# One substitution at a time: a nanobody against a DUF5655 domain-containing protein

Our target is the DUF5655 domain-containing protein from Actinomycetes, possibly one domain of a longer chain.

Target sequence: MSAILDGMPTRWTCPRCDREFARAGQGHTCVPGCTVEETFAGKAPWQRSVYDAVLEHLRTLGDVHEDAVKVGVFLKRDRKLAELRPRSRDVLVYLWLPSPVETARIAPASWASGPRVGHKLSLRAVSDVDDEVRGWLTAAFAVS

Starting nanobody, numbered straight along the chain: EVQLVESGGGLVQAGGSLRLSCVASGITVETAFLAWYRQPPGNERDWVATIYKDITLYADSVKGRFTVSRDNAKNTLYLQMNSLEPEDTATYYCWDLRYSIWGQGTLVTVSS

Computed backbone of the complex, before any changes:
């Protein structure tokens, strides 16, 4: 009741996995949620620093919902804008962008979703979160 | 062939206004994902504003003072800067997502 009176959109909580989604009954891979701290448990500190730098930039643009599972964190507004997965040698980032972009650092993934195109890039240090990556994050945010 | 050229920078007193232009070639401004960035002297490049179709976004530091727009007939992106502050002093760049292309920049100096 009070959340609706505050004018905030009410997200739907899946009764099976307890994760939050934009629409009731929204299709998803139904795996248990966790905290961001749990996702990064046992990972290198620099990988968490990459995640934090990504969030820092996105939060200058607006609110972002962090939907953490064991293997990674989905970043969402009305729709998923990014997914970050800490791996042994990098932080893998998926981004949903308004057009295909292919450079040495980023390329379209094989799966596209409607008017947005999924992209994949690998971040190997916190310094990799630079002007170029922040530009892509802004684009993903704008169309989510 | 894909090129962005900024202009309209200059010296202006605090409280003043200035309009920057970014003329594009090789891309269509109407459908492109475009942004303005700025680089204050001795600092990193900061995002300022984005335009894509009917979507506009602004950095908190410029909200209510800056307006991004475009003129599709001239294939030109604009940044209208009002209520300028000395902290707005920077080289301003336009940027295109698709080709990851920057312009050469145009210097804005805001004196107190």
């Amino acid at each position: 009741m009070s959340a609706i009176l505050d004018g905030m959109p009410t997200r739907w909580t899946c009764p099976r996995c307890d994760r939050e989604f934009a629409r009731a009954g929204q299709g998803h891979t139904c795996v248990p949620g966790c905290t961001v701290e749990e996702t990064f448990a046992g990972k290198a500190p620099w990988q968490r620093s990459v995640y934090d730098a990504v969030l820092e930039h996105l939060r200058t643009l607006g609110d972002v919902h962090e939907d953490a599972v064991k293997v990674g964190v989905f970043l969402k507004r009305d729709r998923k804008l990014a997914e970050l997965r800490p791996r042994s040698r990098d932080v893998l980032v998926y981004l949903w962008l308004p057009s295909p972009v292919e450079t040495a650092r980023i390329a379209p993934a094989s799966w596209a979703s409607g008017p947005r195109v999924g992209h994949k890039l690998s971040l190997r240090a916190v310094s990799d979160v630079d002007d170029e990556v922040r530009g892509w994050l802004t684009a993903a945010f704008a169309v989510s | 062939e894909v090129q962005l050229v900024e202009s309209g920078g200059g010296l202006v007193q605090a409280g003043g206004s200035l309009r920057l232009s970014c003329v594009a070639s090789g891309i269509t401004v109407e459908t492109a994902f475009l942004a303005w960035y700025r680089q204050p002297p001795g600092n990193e490049r900061d995002w300022v504003a984005t335009i894509y179709k009917d979507i506009t976004l602004y950095a908190d530091s410029v909200k209510g003072r800056f307006t991004v727009s475009r003129d599709n007939a001239k294939n030109t992106l604009y940044l209208q800067m009002n209520s300028l502050e000395p902290e707005d002093t920077a080289t301003y760049y336009c940027w295109d997502l698709r080709y990851s292309i920057w312009g050469q920049g145009t210097l804005v100096t805001v004196s107190s």

Everything I report, structures and outcomes alike, is computed from predicted models of the binding interface; none of it has been measured.

1. Our first candidate is L97V, and its predicted classification is affinity-reducing. Leu97 sits in CDR3, and in the starting design it lies against Pro98, Val101 and Ala139 of the target. Val97 keeps only Ala139, although its backbone now hydrogen-bonds to Trp136. Elsewhere, the binder's Ser100 gains a hydrogen bond to Glu132, while Phe33 loses Ala142. The shorter side chain probably gives up too much apolar contact here, and the new hydrogen bonds don't make up for it. Leu97 stays.

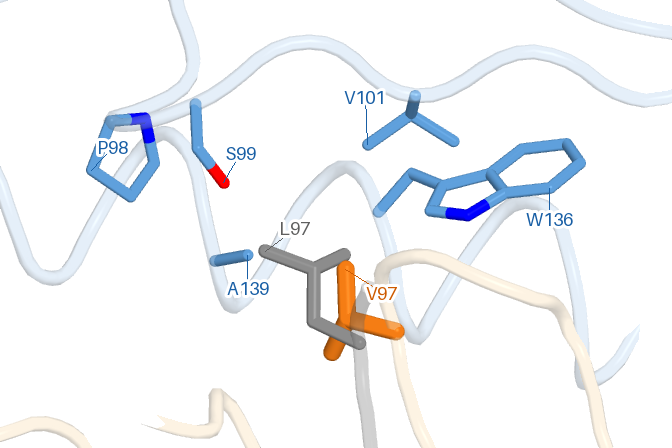
Close-up of L97V, with the old side chain in gray, the new one in orange, and target residues Pro98, Ser99, Val101, Trp136 and Ala139 in blue. The close-ups each come from a single predicted structure, whose polar contacts are dashed; the description keeps to bonds found in a majority of the models.

2. Next, W95Q. Introducing it into the binder is predicted to decrease affinity for the target, and by a large margin. Trp95, also in CDR3, rests its broad aromatic side chain on the target's Gly135. With Gln95 the model no longer settles on a trustworthy placement, so there are no new contacts to read. My inference is that glutamine, smaller and polar, cannot replace the apolar surface that tryptophan offers. The incumbent is still the starting design.

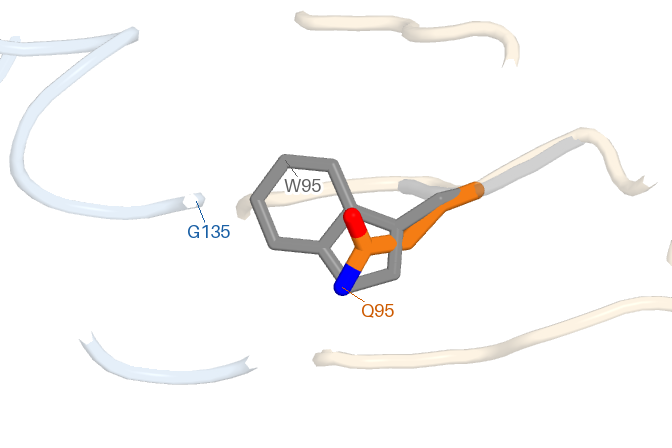
Close-up of W95Q, the variant laid onto the earlier design's pose, with the target's Gly135 drawn.

3. We return to position 97 with L97K. This variant's affinity is estimated to be far lower than that of the incumbent. Leucine's neighbors on the target are Pro98, Val101 and Ala139, all apolar. Lysine brings a long side chain with a positive charge, and the predicted complex loses its reliable arrangement. Placing a charge among apolar neighbors is a likely reason. Leu97 remains in place.

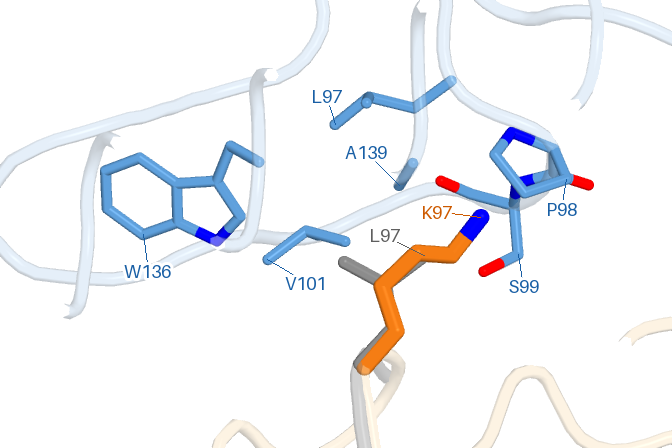
Close-up of L97K, the variant laid onto the earlier design's pose, with the target's Leu97, Pro98, Ser99, Val101, Trp136 and Ala139 drawn.

4. Now to CDR2, and the substitution L57I. Applied to this binder, it is predicted to yield a looser binder of the target. Leu57 touches Phe141 and Ala142; Ile57 holds on to Ala142 but loses Phe141. The two side chains have the same atoms and the same apolar character, so the difference is one of shape. Isoleucine, branched closer to the backbone, seems not to reach the phenylalanine. Leu57 is retained.

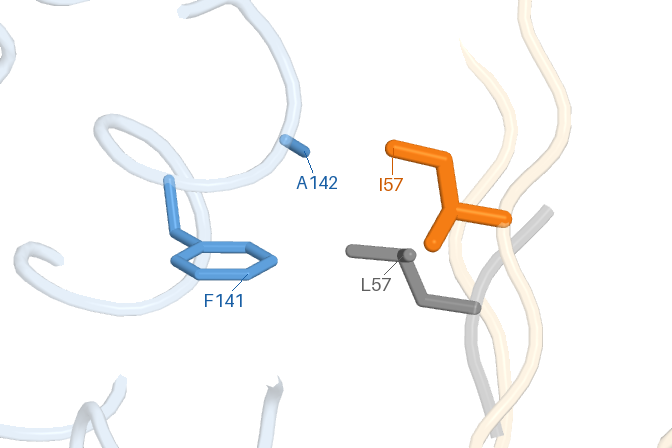
Close-up of L57I, with target residues Phe141 and Ala142 drawn.

5. The candidate is F33Q; its predicted classification is strongly affinity-reducing. Phe33 belongs to CDR1 and lies across Pro98, Ala139 and Ala142, a thoroughly apolar group on the target. With Gln33, the prediction offers no dependable pose. Glutamine is polar and lacks the aromatic ring, so it probably pays a cost for being buried against these residues without returning much contact. Phe33 stays, and the incumbent is unchanged.

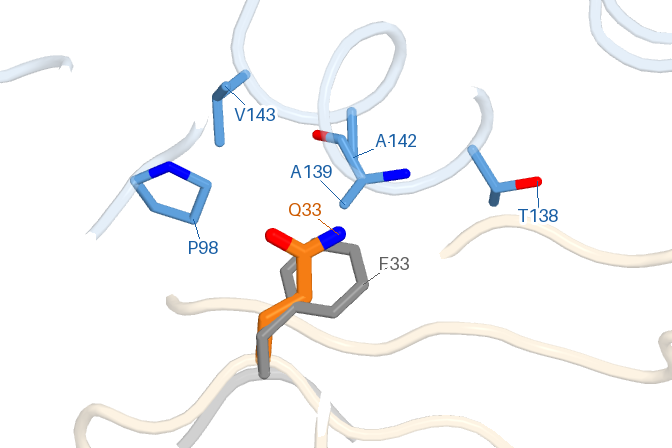
Close-up of F33Q, with target residues Pro98, Thr138, Ala139, Ala142 and Val143 drawn.

6. Back in CDR3, we try S100P. Introducing it is predicted to decrease the binder's affinity for the target. In the incumbent, Ser100 has only light contact with Val101, Thr103 and Trp136. Pro100 is no more engaged, brushing Thr103 and Glu132 instead. With so little contact on either side, the contacts themselves explain little. Proline does restrict the backbone, though, and that may not suit this loop. Ser100 is kept.

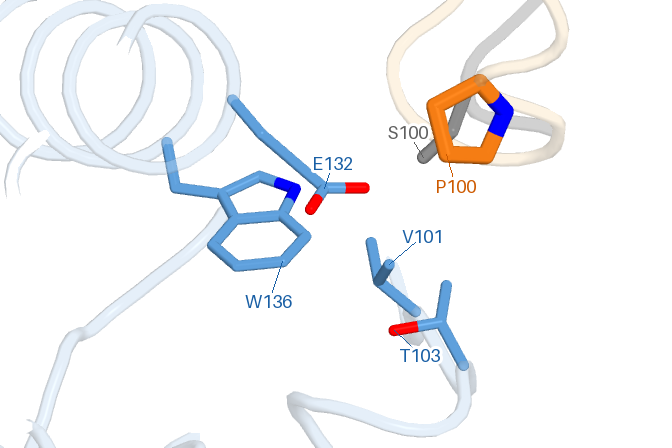
Close-up of S100P, with target residues Val101, Thr103, Glu132 and Trp136 drawn.

7. In CDR2 again, the substitution is I55W. Its affinity for the target is estimated to be lower than that of the incumbent. Ile55 rests on the target's Ala142, and so does Trp55. The binder's Ser100 even picks up a hydrogen bond to Glu132. So nothing is visibly lost, and something is gained, yet the prediction is worse. Perhaps tryptophan is simply more bulk than this spot can use. Ile55 holds its place.

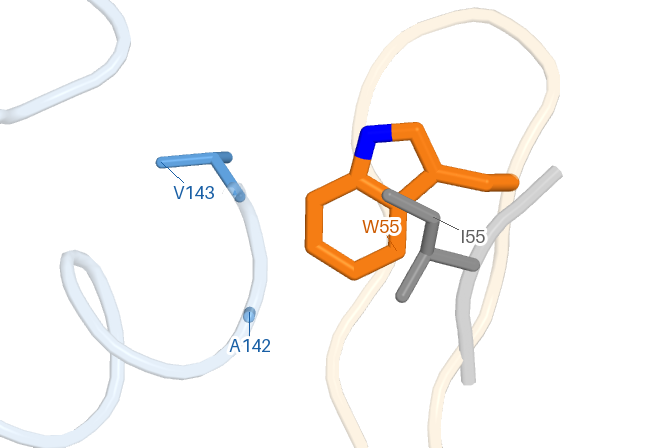
Close-up of I55W, with target residues Ala142 and Val143 drawn.

8. The candidate is Y52R, in CDR2. Applied to this binder, it is expected to yield a much looser binder of the target. Tyr52 lies against Pro98 and Val143. Once arginine takes its place, the model cannot position the binder with any confidence. Both target neighbors are apolar, so a positively charged side chain is likely a poor exchange for tyrosine's ring. The incumbent keeps Tyr52.

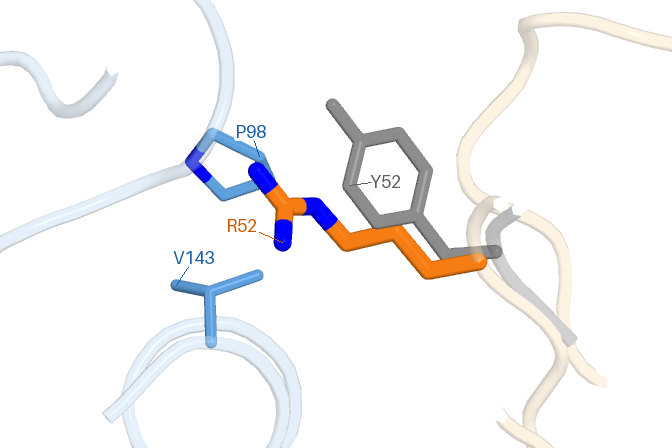
Close-up of Y52R, the variant laid onto the earlier design's pose, with target residues Pro98 and Val143 drawn.

9. We revisit CDR1 with F33D, predicted classification affinity-reducing. Where Phe33 covers Pro98, Ala139 and Ala142, Asp33 still touches Pro98 and adds a hydrogen bond to Ser99. Ser100 of the binder also gains one to Glu132. But the two alanines are left without their partner. A small, negatively charged side chain probably cannot repay that apolar contact, even with new hydrogen bonds. Phe33 stays.

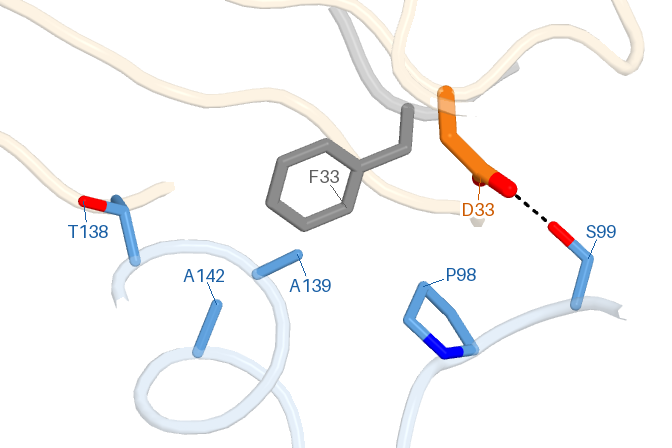
Close-up of F33D, with target residues Pro98, Ser99, Thr138, Ala139 and Ala142 drawn.

10. Position 97 once more, this time L97A. Introducing it into the binder is predicted to increase affinity for the target. Ala97 gives up leucine's contacts with Pro98, Val101 and Ala139, and its backbone hydrogen-bonds to Trp136. Around it, the binder's Tyr37 now rests on Asp131 and its side chain hydrogen-bonds to that residue's backbone, while Thr50 meets Thr138. Glu44 loses its salt bridge with Arg134. The smaller side chain may allow this rearrangement. Size alone is not the rule, however, since valine is also smaller than leucine and came out worse. L97A is carried forward in the new incumbent.

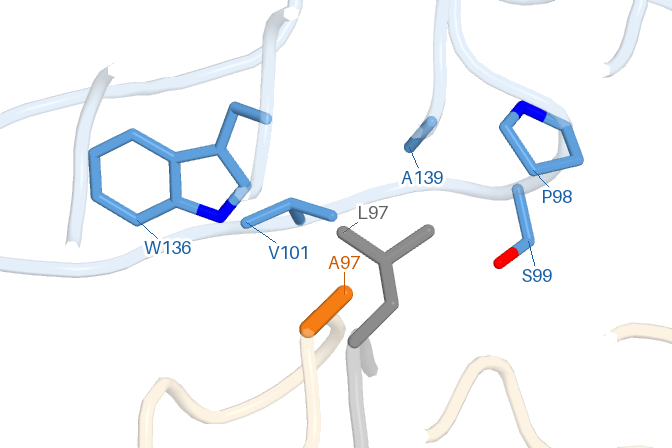
Close-up of L97A, with target residues Pro98, Ser99, Val101, Trp136 and Ala139 drawn.

11. On that new background comes S100T. Its affinity is estimated to be far lower than that of the incumbent. Ser100 now does real work, hydrogen-bonding to Glu132 and lying against it. Threonine has a hydroxyl too, so on paper it could do the same, but the prediction gives no pose we can rely on. The only addition is a methyl group, which suggests there is little spare room here. Ser100 is retained.

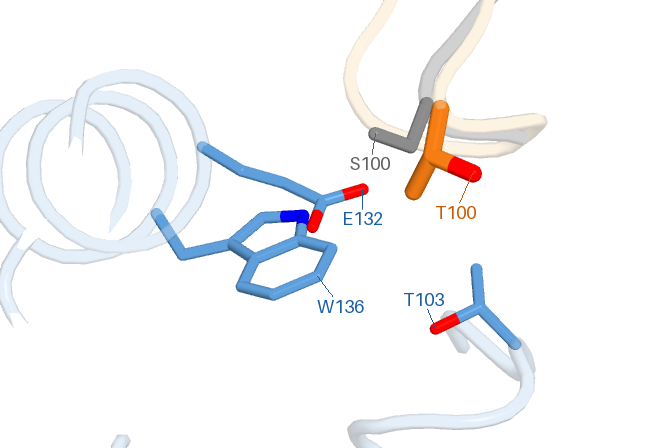
Close-up of S100T, the variant laid onto the earlier design's pose, with target residues Thr103, Glu132 and Trp136 drawn.

12. The candidate is A97H, which replaces the recently installed alanine. Applied to this binder, it is predicted to yield a far looser binder of the target. Ala97 contributes a backbone hydrogen bond to Trp136 and little else. With His97, the predicted arrangement becomes unreliable. Histidine is both larger and more polar than alanine, and either property could be the trouble. Ala97 stays in the incumbent.

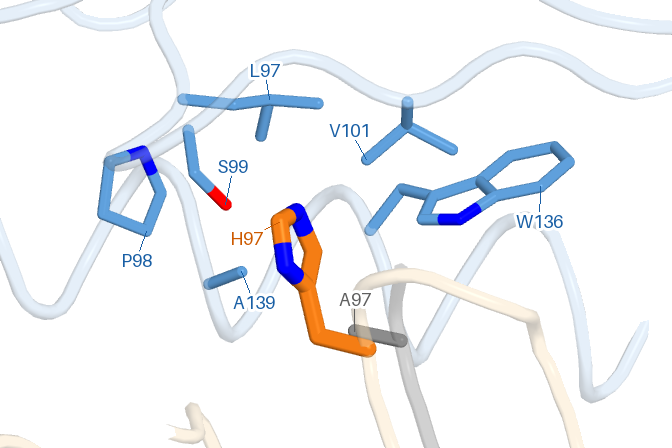
Close-up of A97H, with the target's Leu97, Pro98, Ser99, Val101, Trp136 and Ala139 drawn.

13. We come back to CDR2 with Y52V; predicted classification, affinity-enhancing. Tyr52 touches Pro98 and Val143. Val52 keeps both and adds Ala139. Nearby, the binder's Phe33 gains Ser99 but loses Ala142, and Tyr37 loses a hydrogen bond to the backbone of Gly135. The likely reason for the gain is that a compact, wholly apolar side chain suits these apolar neighbors. Y52V joins L97A in the incumbent.

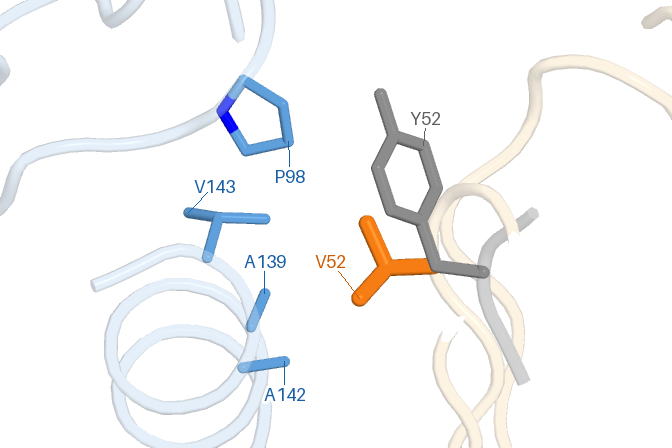
Close-up of Y52V, with target residues Pro98, Ala139, Ala142 and Val143 drawn.

14. The substitution is I55V. Introducing it is predicted to leave the binder's affinity for the target essentially unchanged. Ile55 rests on Ala142, and Val55 does the same. The one change elsewhere is that the binder's Ser100 no longer lies against Glu132. Valine is one carbon smaller but equally apolar, which probably explains why so little happens. With no advantage to claim, the incumbent keeps Ile55.

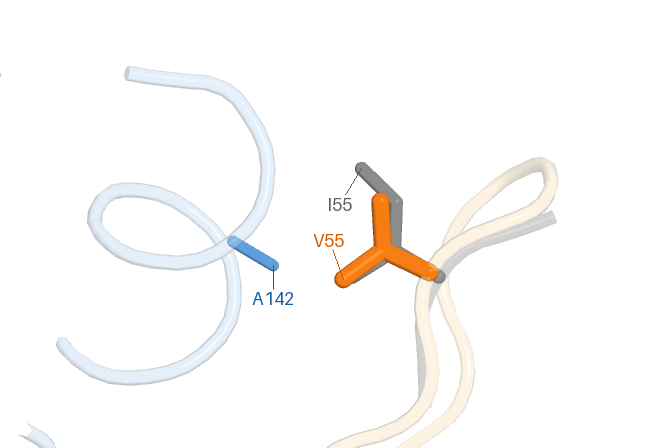
Close-up of I55V, with the target's Ala142 drawn.

15. Now W95Y, exchanging one aromatic residue for another. Its affinity is estimated to be far lower than that of the incumbent. By this stage Trp95 lies against Glu132, Gly135 and Trp136 of the target, more than it touched at the start. With Tyr95 the model again fails to find a convincing pose. Tyrosine is smaller and carries a polar hydroxyl, so an aromatic ring alone appears not to be enough. Trp95 remains.

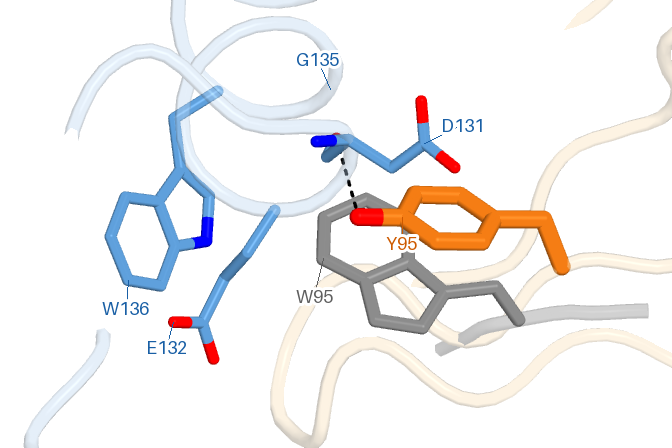
Close-up of W95Y, with target residues Asp131, Glu132, Gly135 and Trp136 drawn.

16. Its CDR3 neighbor gives us R98H. Applied to this binder, it is predicted to yield a binder equivalent to the incumbent. Arg98 only grazes Pro100, Val101, Glu102 and Thr103. His98 looks busier, with a hydrogen bond to Ser99 and contact with Val101. The contacts alone would suggest an improvement, and they don't explain why none is predicted. Arg98 stays.

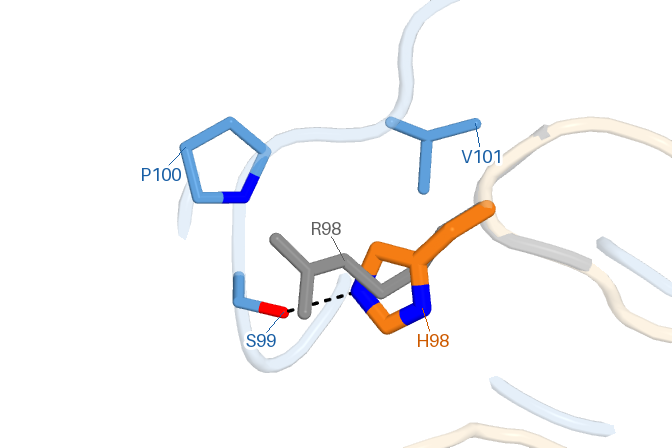
Close-up of R98H, with target residues Ser99, Pro100 and Val101 drawn.

17. In CDR1, the candidate is F33M, with a predicted classification of affinity-enhancing. In the current incumbent, Phe33 touches Pro98, Ser99 and Val101; Met33 keeps only Pro98. Fewer contacts, then, and a better prediction, so the contacts do not account for the gain. What we can say is that methionine remains apolar, unlike the glutamine and aspartate tried here before. F33M is carried forward alongside L97A and Y52V.

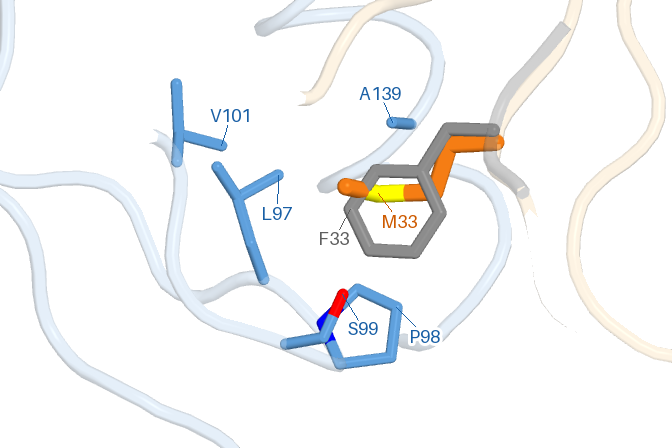
Close-up of F33M, with the target's Leu97, Pro98, Ser99, Val101 and Ala139 drawn.

18. The substitution is L57R, in CDR2. Introducing it is predicted to decrease the binder's affinity for the target. Leu57 lies against Ala142. Arg57 loses that contact and comes close to the target's Arg77, and the binder's Val52 also lets go of Ala142. Two positive charges near each other repel, which probably adds to the lost apolar contact. Leu57 stays.

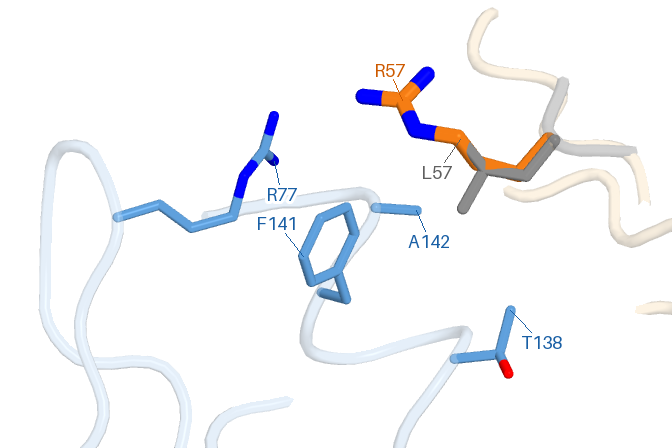
Close-up of L57R, with target residues Arg77, Thr138, Phe141 and Ala142 drawn.

The best design overall is therefore the incumbent carrying F33M + Y52V + L97A, predicted to be far better than the starting nanobody, with a confidently modelled interface.

Final nanobody: EVQLVESGGGLVQAGGSLRLSCVASGITVETAMLAWYRQPPGNERDWVATIVKDITLYADSVKGRFTVSRDNAKNTLYLQMNSLEPEDTATYYCWDARYSIWGQGTLVTVSS

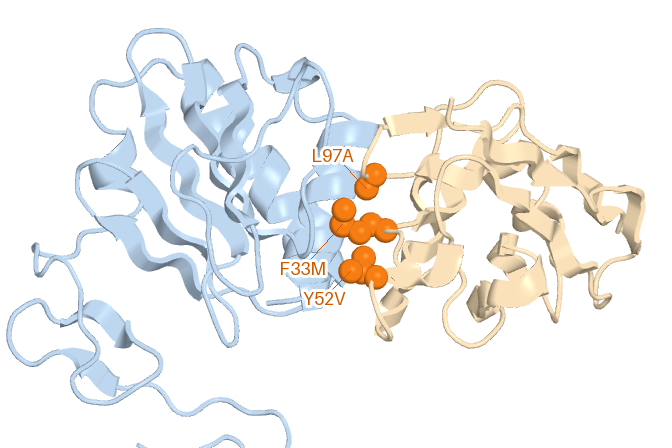
The whole final complex, with the target in pale blue, the binder in pale orange, and the side chains that differ from the start as orange spheres.

So what does this target want from a binder? The predictions favor an apolar patch on the binder, facing Pro98 and the stretch from Ala139 to Val143. At position 33, methionine is preferred to phenylalanine, and polar glutamine and charged aspartate both lose. At 52, compact valine beats tyrosine, and arginine fails badly. Position 55 accepts isoleucine or valine but not tryptophan. Position 57 favors leucine over both isoleucine and arginine.

CDR3 is more exacting. The predictions favor tryptophan at 95, beside Gly135 and Trp136; neither glutamine nor tyrosine replaces it. They favor alanine at 97, where the backbone hydrogen-bonds to Trp136, though the failure of valine warns against a simple size rule. Serine at 100, hydrogen-bonded to Glu132, is preferred to threonine and proline. Position 98 is more forgiving, with arginine and histidine predicted to be equivalent.

Framework residues contribute as well: in the final model Arg45 forms a salt bridge with Asp131, Tyr37 hydrogen-bonds to that residue's backbone, and Trp47 covers Leu61 and Thr138. None of these was varied, so their importance is untested.

What to avoid, on these predictions, is charge or polarity facing the apolar patch, a positive charge near Arg77, and extra bulk at 55 or 100. Be wary, too, of counting contacts: several candidates gained hydrogen bonds and still fared worse, while F33M lost contacts and fared better. Whether any of these nanobodies truly binds is a question for the bench.